Side-chain swaps in a minibinder against a BrnT family toxin

The target is a BrnT family toxin from Hyphomicrobiales, or possibly one domain of it. Its site comprises an exposed β-strand, an adjoining hydrophobic patch of sheet, and surrounding loop and helix residues, many of them basic.

Target sequence: MGQNEKCSWDDGKCSLNIINHGYDFADIEEAFDGRFLITRQDNRRDYGELRYNSLVEFKGRVINITFTPRGGRIHLISVRPASREERTVYHDKVKSR

Starting minibinder, 63 residues: MEFEIEGEKFVLFLLPNGSILIVASKELVDQPTSKNEVILYIDAKNRYRVTLEGKKVKIEKLQ

In the starting model, the binder's fourth strand pairs with the target's exposed strand, with backbone hydrogen bonds from binder L28 and D30 to target T39 and L37. The binder's second and third strands cover target Y52, F67, P69 and I74. Each variant is made from, and compared with, the best design so far, called the working design. All structures and changes in binding are computational predictions, and none has been confirmed by measurement.

(1) L28F+P32I gives a large predicted loss. Both swaps lie in the binder's fourth strand, where L28 pairs with target T39 and P32 rests against target G34 and L37. The variant cannot be placed reliably on the target. Added bulk may disturb the strand pairing, but the effects of the two swaps cannot be separated.

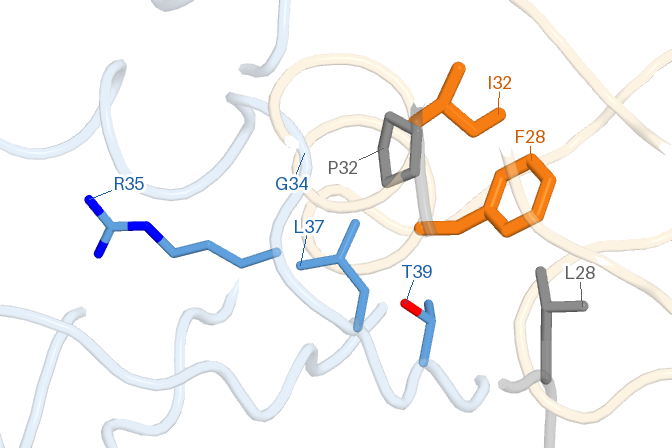
L28F+P32I laid onto the earlier design's pose near target G34, R35, L37 and T39, with old side chains gray, new ones orange and target residues blue. These views use one predicted model apiece and draw its polar contacts as dashes; the text counts only contacts that most of the models share.

(2) With V29H, the modelled interaction gets much weaker. Binder V29, also in the fourth strand, sits against target I38 and K93, and with histidine no dependable complex emerges. The imidazole ring may be too large for this space.

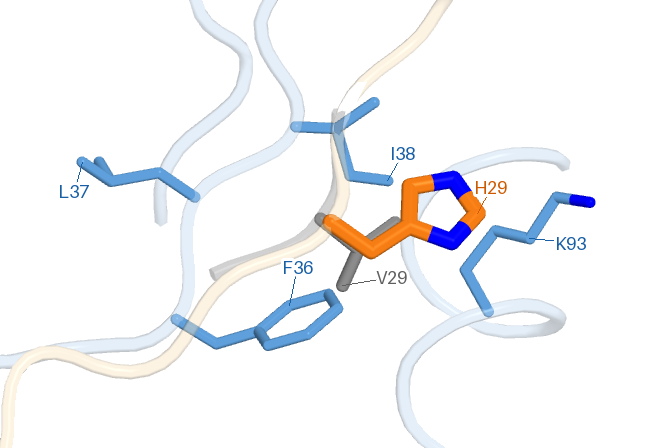
V29H beside target F36, L37, I38 and K93.

(3) V29T brings a large predicted loss. Threonine keeps the branched shape with which valine meets target I38 and K93, exchanging one methyl group for a hydroxyl. Even so, the binder's placement becomes uncertain, leaving no contacts to explain why so modest a change costs so much.

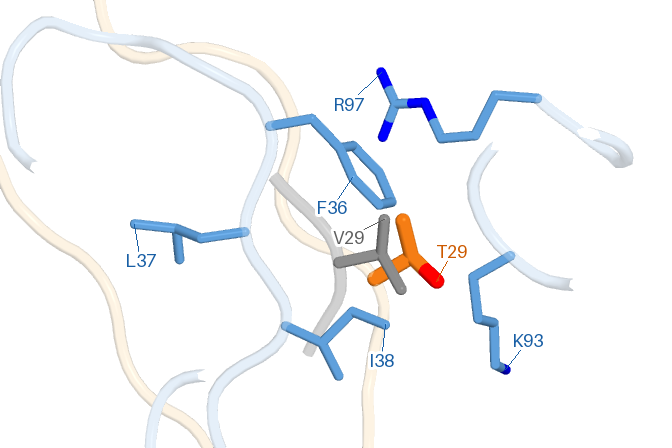
V29T with target F36, L37, I38, K93 and R97.

(4) D30S yields a predicted gain and becomes the working design. This fourth-strand position makes the same backbone hydrogen bond to target L37 before and after, so the contacts do not explain the result. A small, neutral side chain may be easier to accommodate beside leucine than a carboxylate.

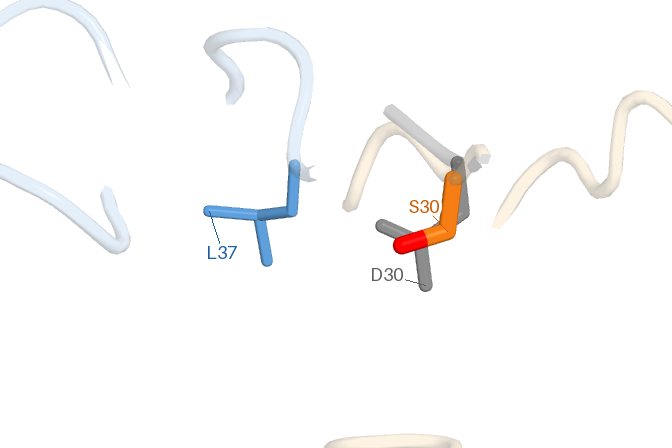
D30S next to target L37.

(5) P32D weakens the modelled interaction. Proline touches target G34 and L37 and, in the working design, forms a backbone hydrogen bond with G34. Aspartate trades these for a salt bridge to target R97. Binder L21 and L28 find new packing, but L28 loses its backbone bond to target T39 and binder E27 its salt bridge to target K93, suggesting that the strand shifts.

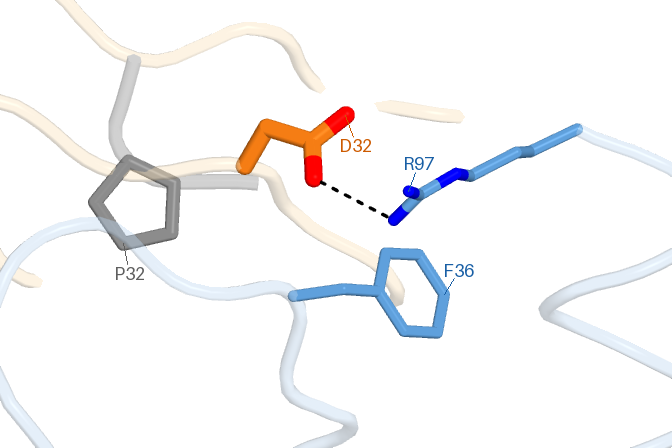
P32D near target F36 and R97, with the old binder laid onto the new pose.

(6) For L28G+Q31H, the result is a predicted loss. Glycine keeps the backbone bond to target T39, while histidine stays against target F36 but lacks glutamine's hydrogen bond to the target G34 backbone. Binder A24 gains bonds to target T39 and Q41, and binder P32 leaves target L37. Either the missing glutamine bond or glycine's flexibility within a strand could be responsible.

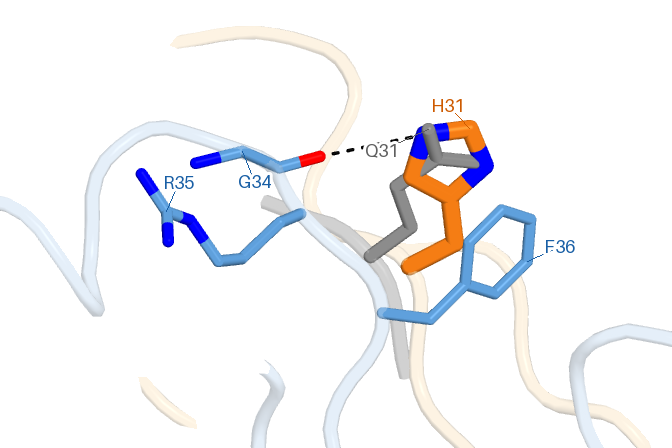
Q31H beside target G34, R35 and F36.

(7) The modelled interaction gets weaker with E27D. From a binder loop, E27 lies against target I38 and forms salt bridges with target R40 and K93. Aspartate, one methylene shorter, still touches R40 but makes neither bridge, which suggests that reach matters as well as charge.

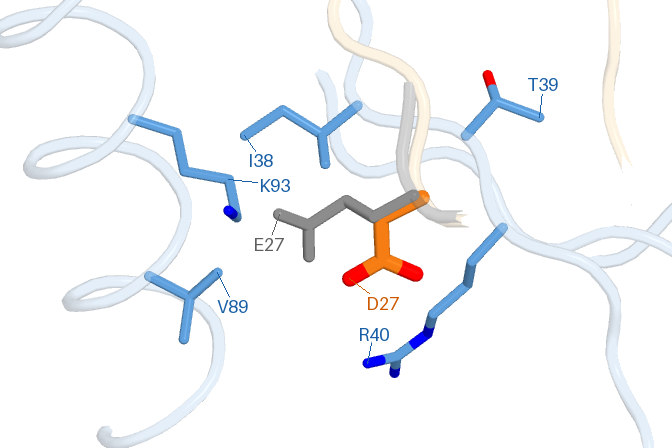
E27D among target I38, T39, R40, V89 and K93.

(8) N17Y+E27D produces a predicted loss. Tyrosine at binder loop position 17 contacts target E5, as asparagine does, while binder L15 loses target K6. Binder D27 now forms a salt bridge with target R40 but still misses I38 and K93. Since E27D is unfavorable alone, tyrosine's contribution is unclear.

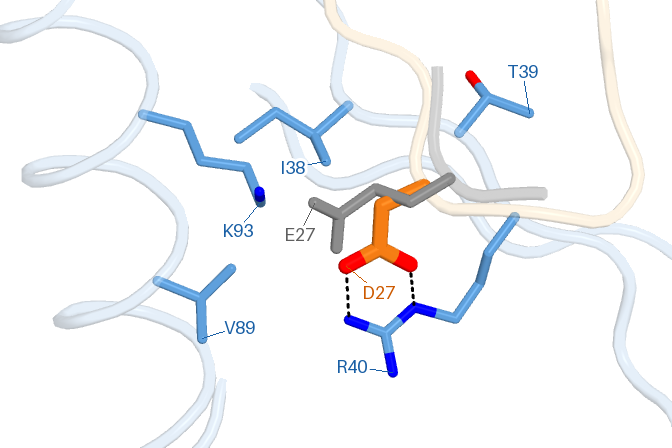
E27D with target I38, T39, R40, V89 and K93.

(9) N17L leaves the modelled interaction essentially unchanged and is not carried forward. Leucine maintains contact with target E5, which binder P16 now also touches, and the backbone of binder D43 bonds to target R97. The asparagine amide therefore appears dispensable.

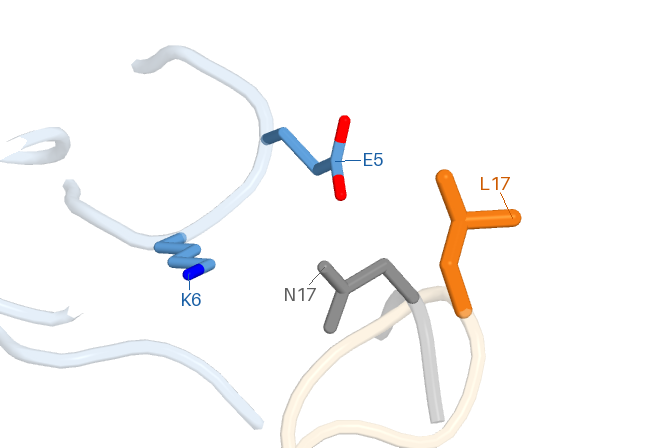
N17L beside target E5 and K6.

(10) A predicted loss follows from E27K+S30T. Lysine lies along target I38 and R40, but both salt bridges disappear, and a positive charge now faces a basic patch. Threonine preserves the backbone bond to target L37. Charge reversal is a plausible cause, although neither swap is tested alone.

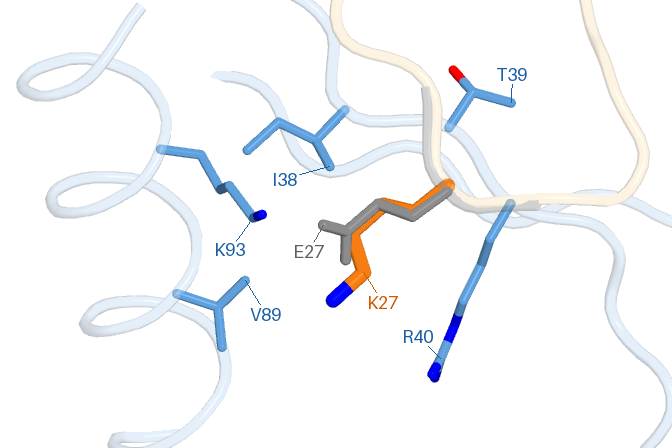
E27K among target I38, T39, R40, V89 and K93.

(11) S30V makes the modelled interaction weaker. The backbone bond to target L37 persists, but binder P32 no longer touches that leucine, while binder S25 settles against target Q41. Valine generally suits strands, so its branched, nonpolar side chain may instead be upsetting the local fit.

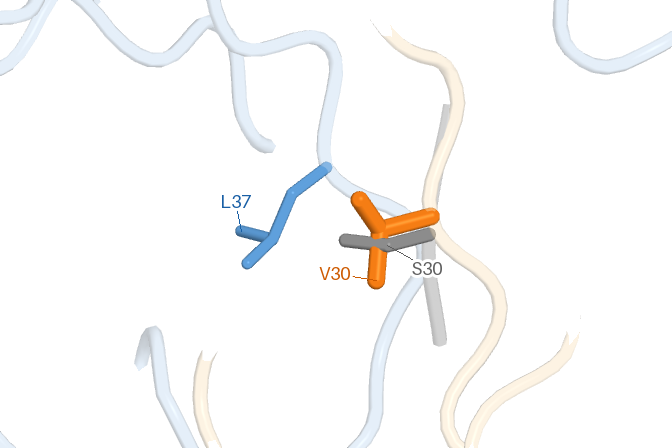
S30V next to target L37.

(12) P32L causes a large predicted loss. Proline fits against target G34 and L37, whereas the leucine variant has no reliable binding arrangement. Hydrophobicity alone seems insufficient, and proline's compact ring and restricted backbone may help shape this part of the fourth strand.

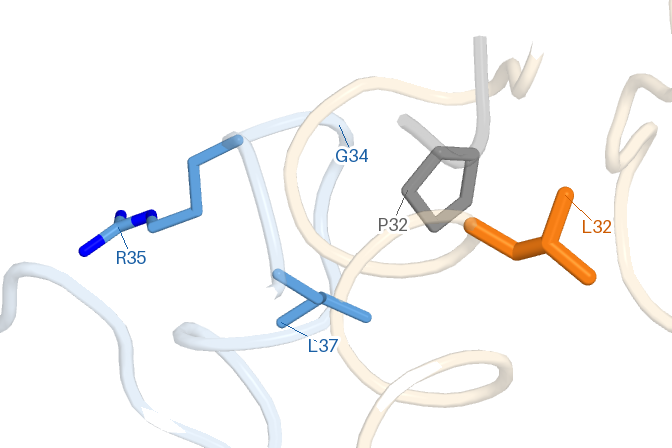
P32L laid onto the earlier design's pose near target G34, R35 and L37.

(13) With L14Y+Y41I, the modelled interaction gets weaker. Binder position 14, in the second strand, only grazes target G72 with either side chain. In the fifth strand, binder Y41 meets target F36 and R97, but isoleucine retains only R97. Binder L15 and P32 also lose target K6 and L37, respectively. Lost aromatic packing is a likely, though unisolated, cause.

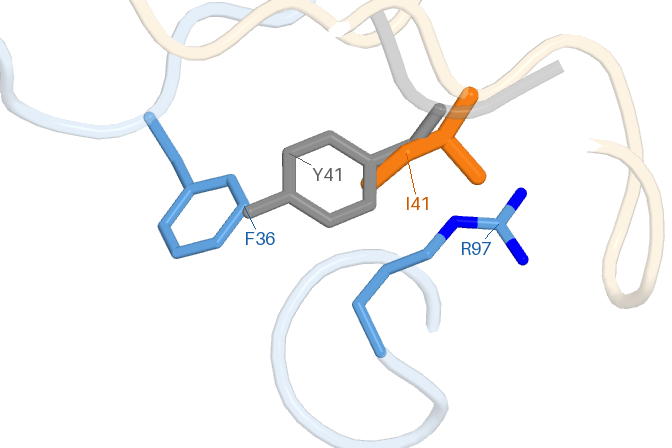
Y41I beside target F36 and R97.

(14) V23L+A24S gives a large predicted gain, and both swaps enter the working design. In the binder's third strand, V23 contacts target T39, Y52 and F67; leucine keeps both aromatic partners and reaches P69 in place of T39. Binder loop position 24 remains marginal to target Q41 and Y52. Leucine plausibly fills the hydrophobic patch better, although a contribution from serine cannot be excluded.

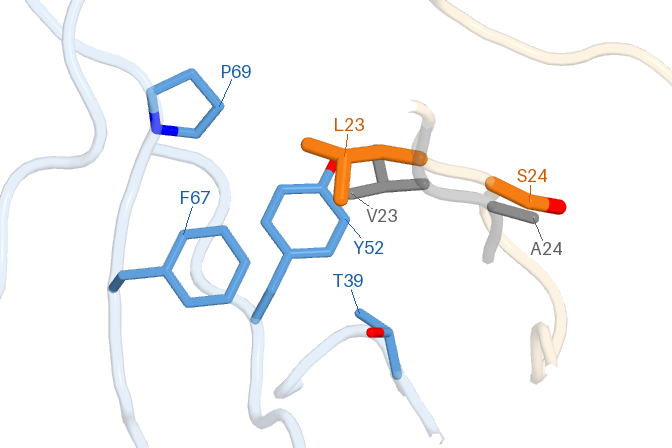
V23L+A24S with target T39, Y52, F67 and P69.

(15) S30W+P32Y results in a predicted loss. Tryptophan keeps the backbone bond to target L37, leans on that residue and hydrogen-bonds to target T39. Tyrosine retains proline's contacts with target F32 and L37 and adds D33, but lacks the backbone bond to G34. Binder V29 exchanges target K93 for F36 and I38. The added contacts may come at the cost of strained strand pairing.

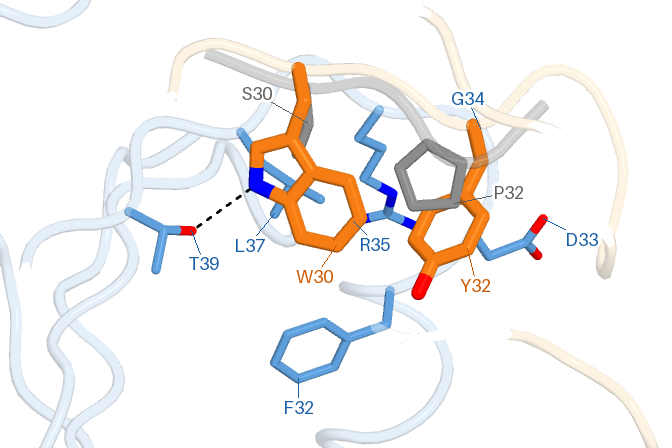
S30W+P32Y near target F32, D33, G34, L37 and T39.

(16) The modelled interaction gets much weaker with N17D+S30T. Like asparagine, aspartate touches target E5 and K6, but it forms a salt bridge with K6 while approaching the like charge of E5. Threonine keeps the backbone bond to target L37, yet binder P32 loses both its contact with L37 and its bond to target G34. Repulsion or a disturbed fourth strand could contribute.

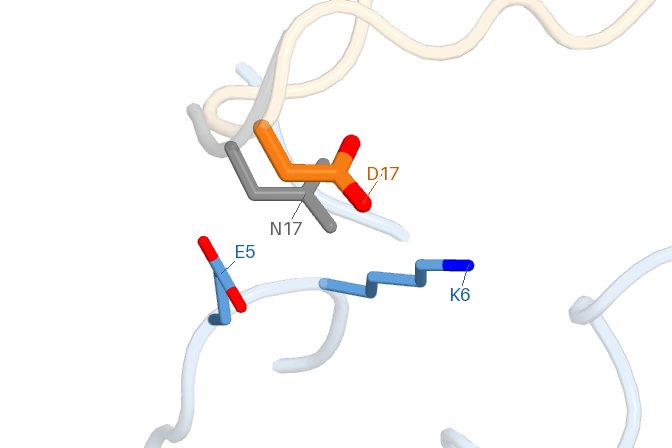
N17D beside target E5 and K6.

(17) N17D+V29S brings a predicted gain and becomes the working design. Binder D17 again pairs with target K6 close to E5. Serine touches target F36, whereas valine meets target K93, and binder Q31 gains a hydrogen bond to target R97. Binder P32 again loses its bond to target G34, so that change alone seems unlikely to explain variant 16. The contrast points to the partner swaps, but leaves the effect of N17D itself unknown.

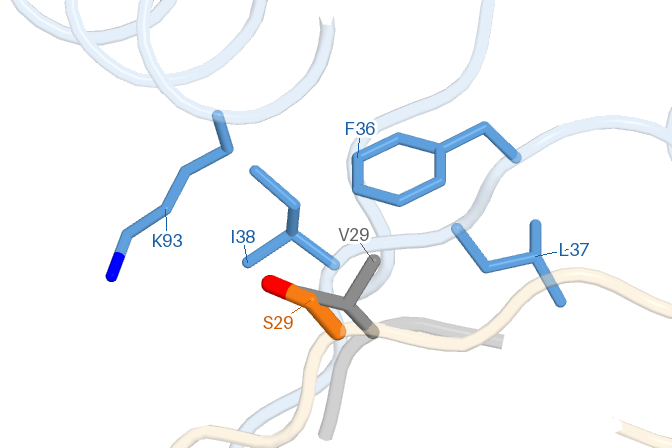
V29S with target F36, L37, I38 and K93.

(18) L21A+S25E leads to a predicted loss. Binder L21, in the third strand, covers target F67 and I74, whereas alanine makes no consistent contact. At binder loop position 25, serine only brushes target Q41, while glutamate lies against it and forms a backbone hydrogen bond. That addition probably cannot offset uncovering the hydrophobic patch.

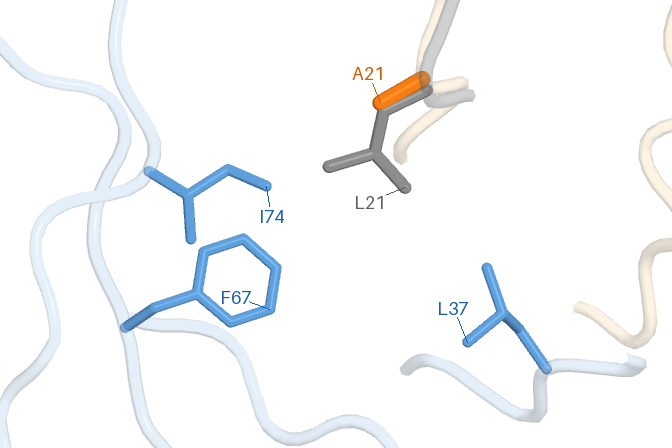
L21A near target L37, F67 and I74.

The best design overall is variant 17, which carries N17D+V23L+A24S+V29S+D30S. It shows a large predicted gain over the start, and its interface is modelled with confidence.

Final sequence: MEFEIEGEKFVLFLLPDGSILILSSKELSSQPTSKNEVILYIDAKNRYRVTLEGKKVKIEKLQ

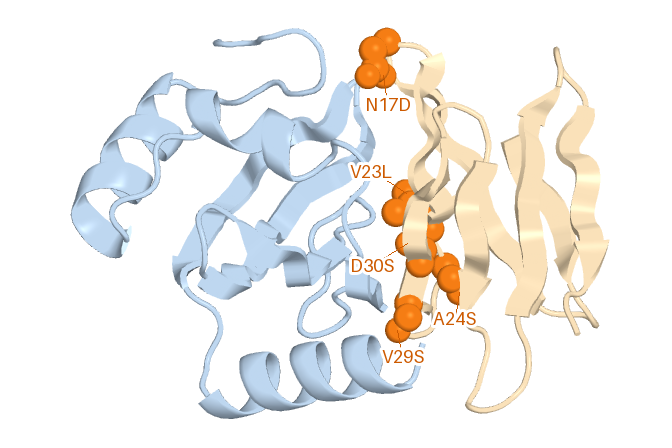
The whole final complex, with the target pale blue, the binder pale orange and side chains that differ from the start as orange spheres.

The predictions favor a binder that pairs a strand with the target and covers the neighboring hydrophobic patch. Binder F13, L15, L21 and L23 supply nonpolar cover for target Y52, F67, P69 and I74, with leucine favored at 21 and 23 on the evidence of paired swaps. Around this core, the models favor glutamate at binder position 27, long enough to reach target R40 and K93, and retain binder Q31 and Y41 against target F36 and R97. Binder position 17 appears more permissive.

Along the paired strand, binder positions 28 and 30 bond through their backbones to target T39 and L37. The predictions favor keeping leucine at 28, a small neutral serine at 30 and proline at 32. Serine is accepted at 29 alongside N17D, although histidine and threonine fare very poorly there in the starting design. The models argue against bulky or branched residues at 30, replacing P32, shortening or reversing the charge at 27, and adding peripheral contacts at the expense of strand pairing or hydrophobic cover.